# Shaping a Minibinder Against the Flavin Reductase RutF

A phenylalanine on a surface loop, flanked by glycines, is the most distinctive residue of this site on RutF, an NADH-FMN oxidoreductase of the DIM6/NTAB flavin reductase family from Actinomycetes. The starting design against it was a helical minibinder of 66 residues. All structures and outcomes here were computed from models of the interface, not measured.

Target sequence: MTTFLEAPSGITPDLYRAVFRRYAAGVVIVTADAGFGPVGFTATSLASISLDPPLVSFALSTNASSWPTIAAAESVVVNFVGAHDHTLAARFATSGIDRFAGPTRWSRLRTGEPVLDDAAGHLRGRIDYRYPVGDHHLVVAEVTAAATRQHAPLVYHAGTYATVGPTPTHAPTSAPSPVPTPAPAPPA

Starting binder: MELTEQEEKAIDRLFKVIVTSLQPEKYPTPEAREELRKRMIAFAKEKKAKGLSFQEILKELVAEFM

Co-folded model of the target and the binder:
Amino acid sequence: MTTFLEAPSGITPDLYRAVFRRYAAGVVIVTADAGFGPVGFTATSLASISLDPPLVSFALSTNASSWPTIAAAESVVVNFVGAHDHTLAARFATSGIDRFAGPTRWSRLRTGEPVLDDAAGHLRGRIDYRYPVGDHHLVVAEVTAAATRQHAPLVYHAGTYATVGPTPTHAPTSAPSPVPTPAPAPPA
Amino acid sequence: MELTEQEEKAIDRLFKVIVTSLQPEKYPTPEAREELRKRMIAFAKEKKAKGLSFQEILKELVAEFM
């Protein structure tokens, strides 16, 4: 039974979340360093905005532990994680730990930004704008360098990490799969 | 306690974010902006003298001024 919650003055948080549980999102890890140590967080809000100039955007919560550094940083790295890196993505969504301690393997670009060695690719972006938007900041960055290799992408859907497969063409699948263990939600 | 050039640049970036993007109406004049900048620098020097790392100072600046 599907229940719609309507509010004359606005959308409830429960309805908002229910709609977005059905929306599959690619998973990235944003990393930065303002000169005083690395920070990073898992994001599902990455968007390609423009090709000329090449712009991306992402959002992070006002309360995110990474925000003070990203507010002060010149640049970020967007790390594209693959399906095999779901544990890494979960780590960068976990509060109260040193996300850059072992077993996290990371290094620095020549320009100083942290980059995750296990990521399948990355973008380096110079931060152009930081806009307050509700309970988040929208960050817009111009892409200045990139690296990529083939990988199976990591997706966040219905409260869990997943990967993509081809669309069904013919016969249905056989036995049902076990119910996945819920992963921590990425920071909004 | 004195701040390094790197530390001052980081404070300058936070300051610019506050006055241009986050709270431009609160700091509409050059005089109000300069007063804010001086308060942020003094705050950071005080925290540095108390032994905080600059990553901790960035968190404190955000909490105090944002």
């Amino acid at each position: 039974m599907t229940t719609f919650l309507e509010a004359p003055s606005g959308i409830t948080p429960d309805l908002y979340r229910a709609v977005f549980r059905r929306y599959a999102a690619g998973v990235v890890i944003v990393t930065a360093d303002a000169g005083f140590g690395p920070v990073g967080f898992t994001a599902t809000s990455l968007a390609s905005i423009s090709l000329d100039p090449p712009l991306v955007s992402f959002a992070l919560s006002t309360n995110a532990s990474s925000w003070p550094t990203i507010a002060a940083a010149e640049s970020v790295v967007v790390n594209f994680v693959g399906a095999h890196d779901h544990t890494l993505a979960a780590r960068f969504a976990t509060s109260g730990i040193d996300r850059f301690a072992g077993p996290t393997r990371w290094s620095r670009l020549r320009t100083g930004e942290p980059v995750l060695d296990d990521a399948a690719g990355h973008l380096r972006g110079r931060i152009d704008y930081r806009y307050p938007v509700g309970d988040h900041h929208l960050v817009v960055a111009e892409v200045t360098a990139a690296a990529t290799r083939q990988h199976a992408p990591l997706v966040y859907h219905a409260g869990t990490y997943a990967t993509v497969g081809p669309t069904p063409t013919h016969a249905p699948t056989s036995a049902p799969s076990p119910v996945p263990t819920p992963a921590p939600a990425p920071p909004a | 306690m004195e701040l390094t050039e790197q530390e001052e640049k980081a404070i300058d970036r936070l300051f610019k974010v506050i006055v241009t993007s986050l709270q431009p109406e609160k700091y509409p004049t050059p005089e109000a902006r300069e007063e804010l900048r001086k308060r942020m620098i003094a705050f950071a020097k005080e925290k540095k003298a108390k032994g905080l790392s600059f990553q901790e100072i960035l968190k404190e600046l955000v909490a105090e001024f944002m």

In the starting model, the binder surrounded the target's Phe36 with Gln6, Glu7 and Ala10 from helix 1 and Phe54 and Gln55 from helix 3. Binder residues Leu14, Leu58, Lys59 and Val62 covered a target helix bearing Pro68, Ala71 and Ala72. The binder's Arg13 reached target Ala72 and Glu74, while its Val17 and Leu22 met the strands carrying target Arg130, Pro132 and His137. Each round applied a pair of swaps to the current lead, the best design up to that point.

## Round 1: E7A and S21N

With E7A and S21N, the binder scored far below the starting design. In helix 1, Glu7 had rested against target Phe36, and Ser21 had grazed target Arg130 and Pro132. The variant could not be placed reliably, so lost cover for the ring was only a possible cause.

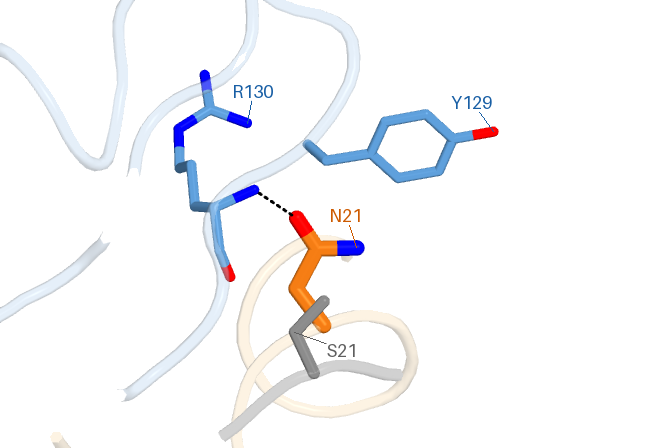
S21N is shown near target Tyr129 and Arg130, with the old side chain gray, the new one orange and target residues blue. These views use one predicted model apiece and draw its polar contacts as dashes; a bond that most other predictions lack is treated as absent in the text.

## Round 2: R13Y and F54Y

R13Y with F54Y was predicted to be strongly deleterious. The binder's Arg13 had formed a salt bridge with target Glu74 and a hydrogen bond to the backbone of target Ala72. Tyrosine cannot supply that charge, and at position 54 it added a hydroxyl to a ring that had touched target Phe36. No dependable arrangement emerged to distinguish these effects.

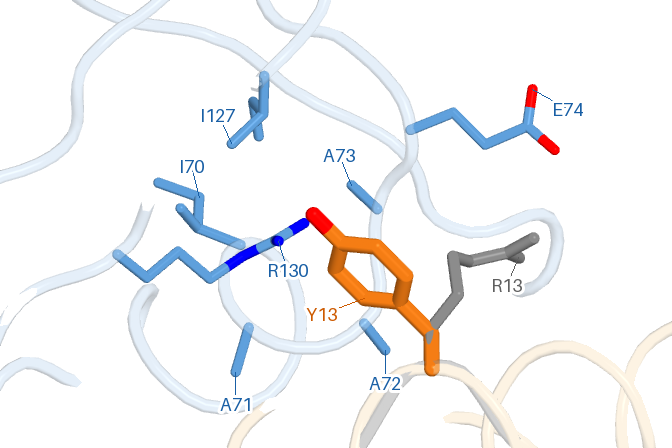
R13Y is overlaid on the earlier design's pose, near target Ala72, Glu74 and Arg130.

## Round 3: R13Y and L58Q

Pairing R13Y with L58Q was computed to be highly unfavorable, and the binding geometry was uncertain. Besides losing the arginine, the binder gave up Leu58, which had lain against target Ala72. A polar amide was plausibly a poor partner for that alanine's methyl group.

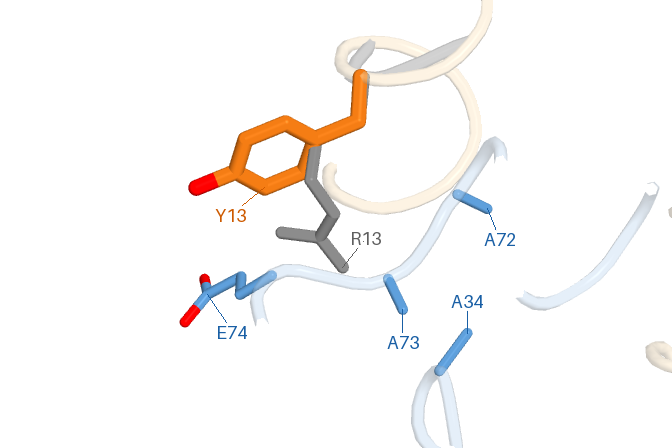
R13Y is superimposed on the earlier pose beside target Ala34, Ala72 and Glu74.

## Round 4: F54D and M66H

The swaps F54D and M66H scored far below the current lead. Binder Asp54 still met target Phe36, but a carboxylate against a nonpolar ring probably paid a price for shedding water. The binder's terminal residue, formerly brushing target Trp67 and Ala71, now skimmed Thr62. Although binder Leu58 gained contact with Phe36, Gln6 lost it, and binder Leu22 parted from target Pro132.

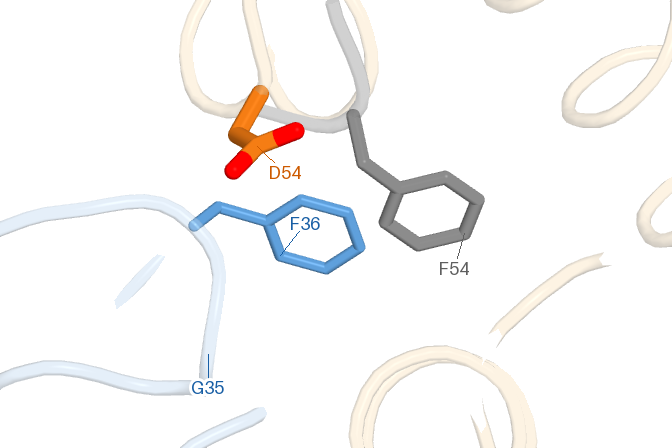
F54D is shown beside target Gly35 and Phe36.

## Round 5: R13E and L58A

R13E and L58A together were predicted to be severely deleterious. The first put a negative charge where the binder had paired with the negative Glu74 of the target, and the second shortened the side chain that had reached target Ala72. Repulsion and a packing gap were reasonable inferences, though no trustworthy complex was available to confirm them.

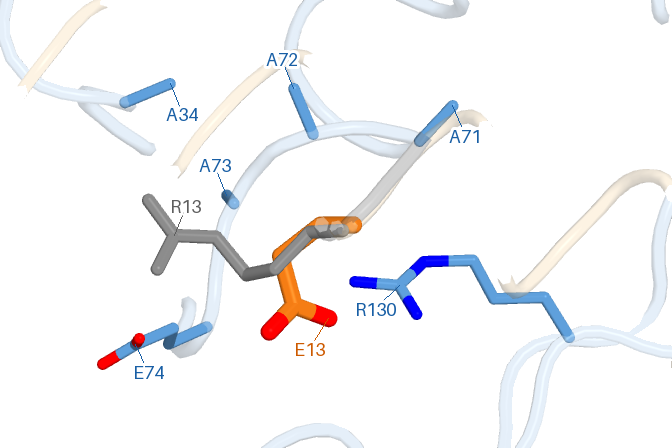
R13E appears with target Ala72, Glu74 and Arg130.

## Round 6: F54W and M66L

The variant carrying F54W and M66L scored far below the current lead and had no well-defined position on the target. Tryptophan may have been too bulky for the space that binder Phe54 occupied beside target Phe36, but a cost from the terminal leucine could not be excluded.

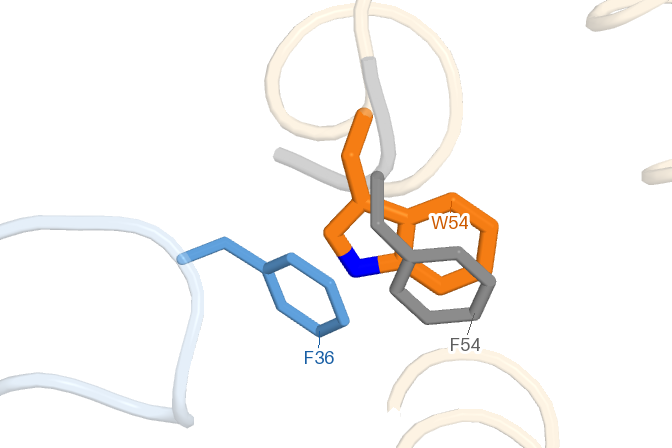
F54W is drawn next to target Phe36.

## Round 7: A10F and Q55M

A10F with Q55M was computed to be very unfavorable. The binder's Ala10 and Gln55 had touched target Phe36 from different helices. A phenyl ring added at position 10 could have crowded the target loop, while methionine removed a polar amide. The new contacts could not be assigned with confidence.

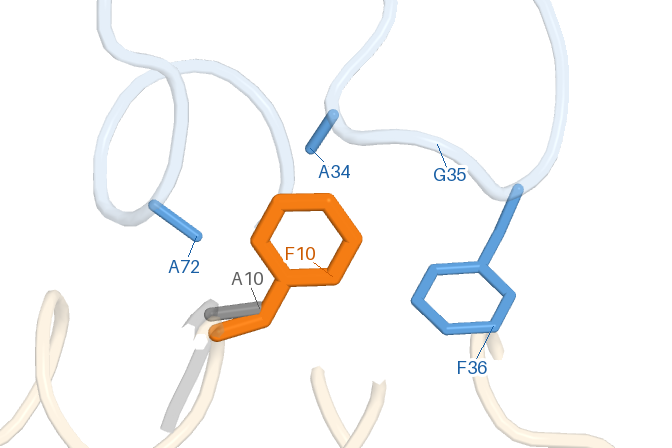
A10F is shown with target Ala34, Gly35, Phe36 and Ala72.

## Round 8: V17I and Q55E

V17I and Q55E scored below the current lead, a plain loss though smaller than the earlier ones. Binder Ile17 kept valine's contact with target Arg130 and also reached Ala71, whereas binder Glu55 retained only a glancing contact with target Phe36. Any gain at position 17 may have been outweighed by looser packing and a new charge near the ring.

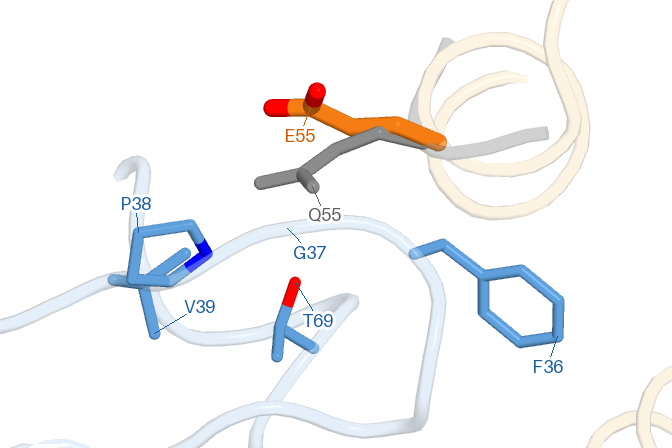
Q55E appears near target Phe36, Gly37, Pro38, Val39 and Thr69.

## Round 9: Q6N and F54I

Combining Q6N with F54I was predicted to be strongly deleterious. Binder Gln6 had lain along target Gly35 and Phe36, with binder Phe54 also meeting the ring. Asparagine's shorter reach or isoleucine's branching near the backbone might have spoiled this fit, but the model was too uncertain to tell.

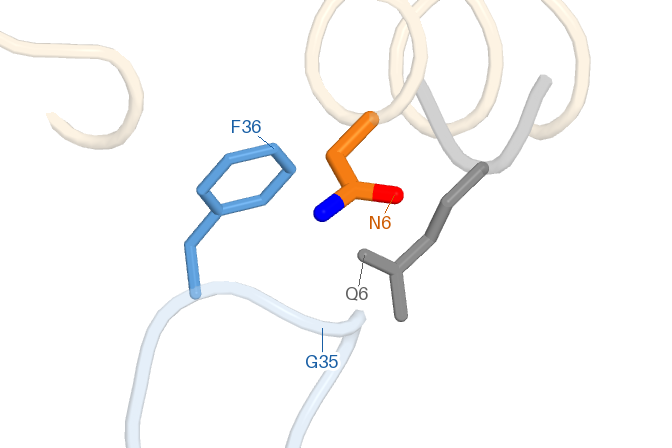
Q6N is drawn beside target Gly35 and Phe36.

## Round 10: R13Y and L14F

The neighboring swaps R13Y and L14F were computed to be highly unfavorable, leaving no credible placement. Binder Leu14 had fitted against target Ala71 and Ala72, whose small side chains let a helix approach closely. A rigid ring might have hindered that approach, compounding the loss of the arginine's polar contacts.

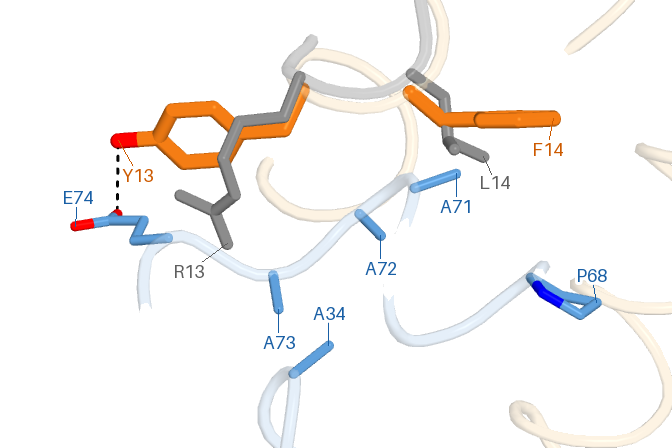
R13Y and L14F are shown with target Pro68, Ala71, Ala72 and Glu74.

## Round 11: R13W and L58Y

With R13W and L58Y, the design scored far below the current lead. Both original binder residues had contacted target Ala72, and both replacements were large aromatics. Crowding and the missing salt bridge offered a likely explanation, although the variant's interface remained unresolved.

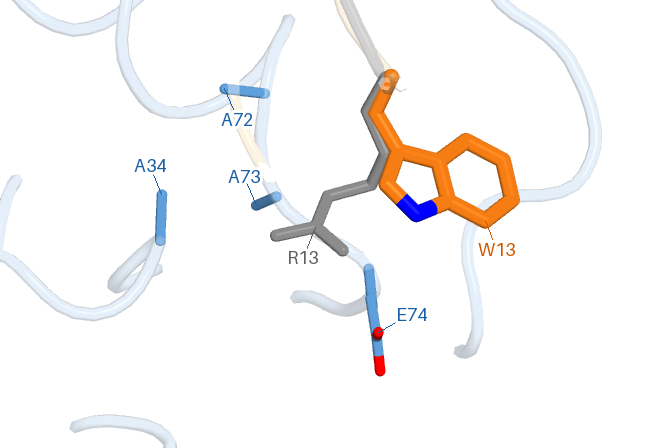
R13W is laid onto the earlier pose near target Ala34, Ala72 and Glu74.

## Round 12: E7D and F54L

E7D and F54L were predicted to be severely deleterious, so the starting design remained the current lead. Aspartate kept the charge and leucine the hydrophobicity, but each was smaller than the binder residue that had touched target Phe36. Reach may have mattered, though no reliable geometry supported a firm conclusion.

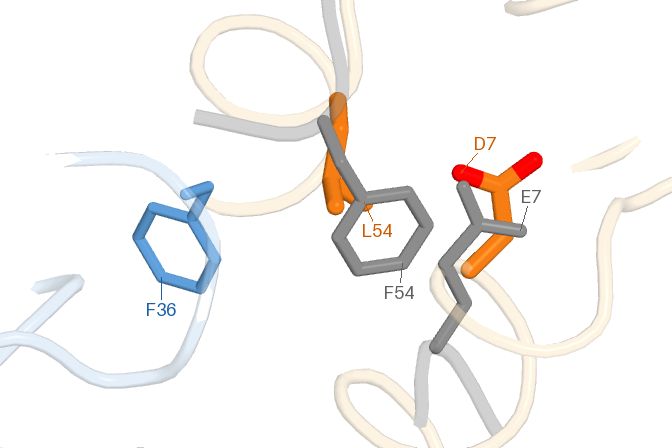
F54L and E7D appear with target Phe36.

## Round 13: V17T and M66Q

V17T with M66Q scored far above the starting design, and both swaps were carried forward. Binder Val17 had simply leaned on target Arg130. Threonine, similar in shape but bearing a hydroxyl, preserved that contact and hydrogen-bonded to both Arg130 and the backbone of target Ala71. At the binder's terminus, Gln66 replaced methionine's faint contacts with a hydrogen bond to target Trp67.

Elsewhere, binder Arg13 gained a hydrogen bond to the backbone of target Ala34, and binder Leu22 settled against Trp67. The improvement plausibly came from satisfying polar groups with little change in bulk, but neither swap could be credited alone.

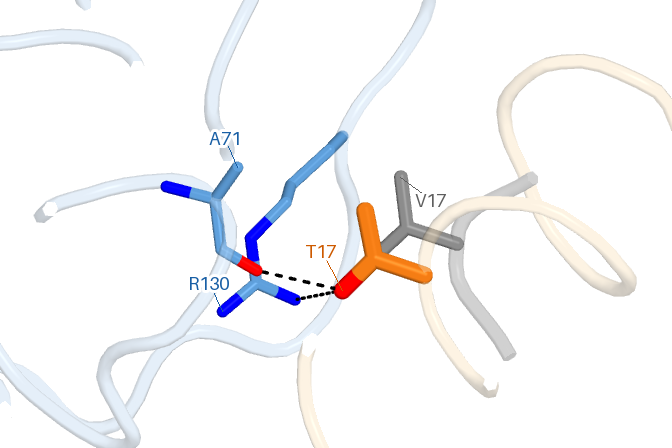
V17T is shown with target Ala71 and Arg130.

## Round 14: F54Y and L58F

Applied to the new lead, F54Y and L58F were computed to be very unfavorable. These positions, a turn apart on binder helix 3, had contacted target Phe36 and Ala72, respectively. Enlarging both may have overfilled the space between the target's loop and helix, though the variant could not be positioned with confidence.

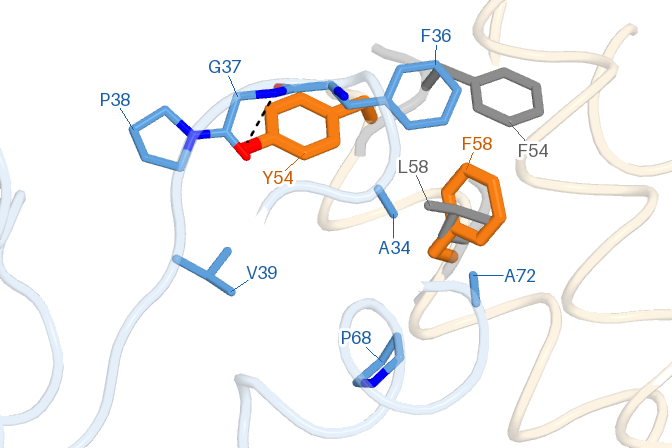
L58F and F54Y are drawn near target Phe36, Val39, Pro68 and Ala72.

## Round 15: F54M and K59A

F54M and K59A were predicted to be beneficial, by a clear but smaller margin than in round 13, and the variant became the current lead. Binder Met54 maintained the contact with target Phe36, and Ala59 still touched target Pro68 as lysine had. Binder Gln55 nestled against Phe36 and gained a hydrogen bond to its backbone, while binder Gln6 lost its packing against target Gly35.

Flexible, unbranched methionine may have fitted the ring in a way that the aromatic, branched and charged replacements did not. Alternatively, trimming the lysine may have let helix 3 sit more comfortably.

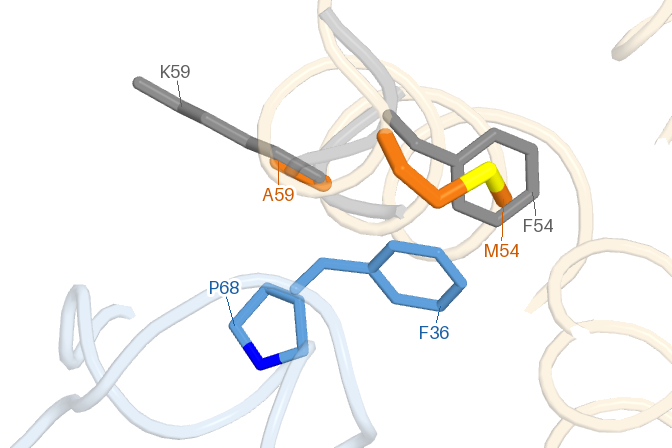
F54M and K59A appear with target Phe36 and Pro68.

## Round 16: L58E and V62M

L58E and V62M scored far below the current lead and were discarded. Binder Leu58 and Val62 had covered target Ala72 and Pro68, respectively. That nonpolar patch presumably offered little compensation for burying a carboxylate, and methionine may have added unwanted length. The new contacts were too uncertain to interpret.

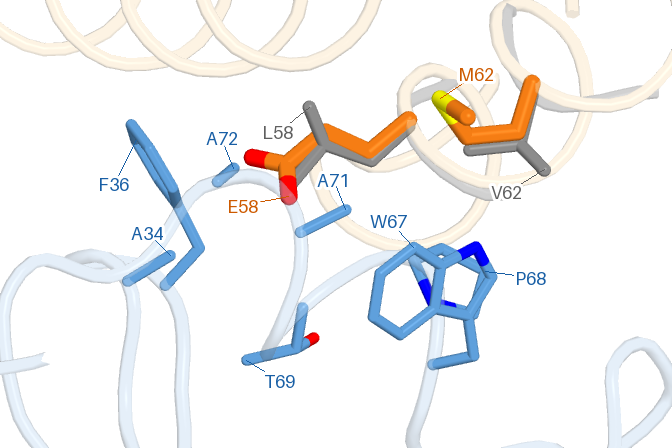
L58E and V62M are overlaid on the earlier pose near target Phe36, Trp67, Pro68 and Ala72.

## The resulting design

The best design came from round 15 and carried V17T, F54M, K59A and M66Q. It scored far above the start, and its interface was predicted with confidence.

Final binder: MELTEQEEKAIDRLFKTIVTSLQPEKYPTPEAREELRKRMIAFAKEKKAKGLSMQEILAELVAEFQ

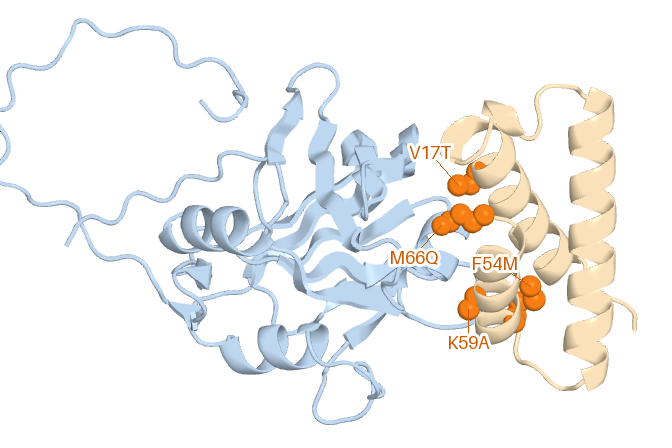
The final complex shows the target in pale blue and the binder in pale orange, with side chains changed from the start as orange spheres.

## What this target wants from a binder

The predictions favored a close enclosure of target Phe36 by binder Gln6, Glu7, a small Ala10, a flexible Met54 and Gln55, with the glutamines also hydrogen-bonding to the loop's backbone. Over the target's Pro68, Ala71 and Ala72, they favored aliphatic binder residues of small or moderate size: Leu14, Leu58, Ala59 and Val62. Binder Leu22 extended this nonpolar surface to target Trp67 and Pro132.

Around that packing, the preferred binder offered well-placed polar groups. Its Arg13 bonded to the backbone of target Ala34 and Ala72 while lying against Glu74, its Thr17 linked target Ala71 and Arg130, and its Gln66 engaged target Trp67.

Because every swap had a partner, rules for single positions remained inferences. Within that limit, the predictions favored keeping binder Arg13 and Leu58, and avoiding aromatic bulk at positions 10 and 14, shorter side chains at 6 and 7, and acidic residues at 54, 55 and 58. At position 54, methionine was the only replacement tried that appeared in an improved design.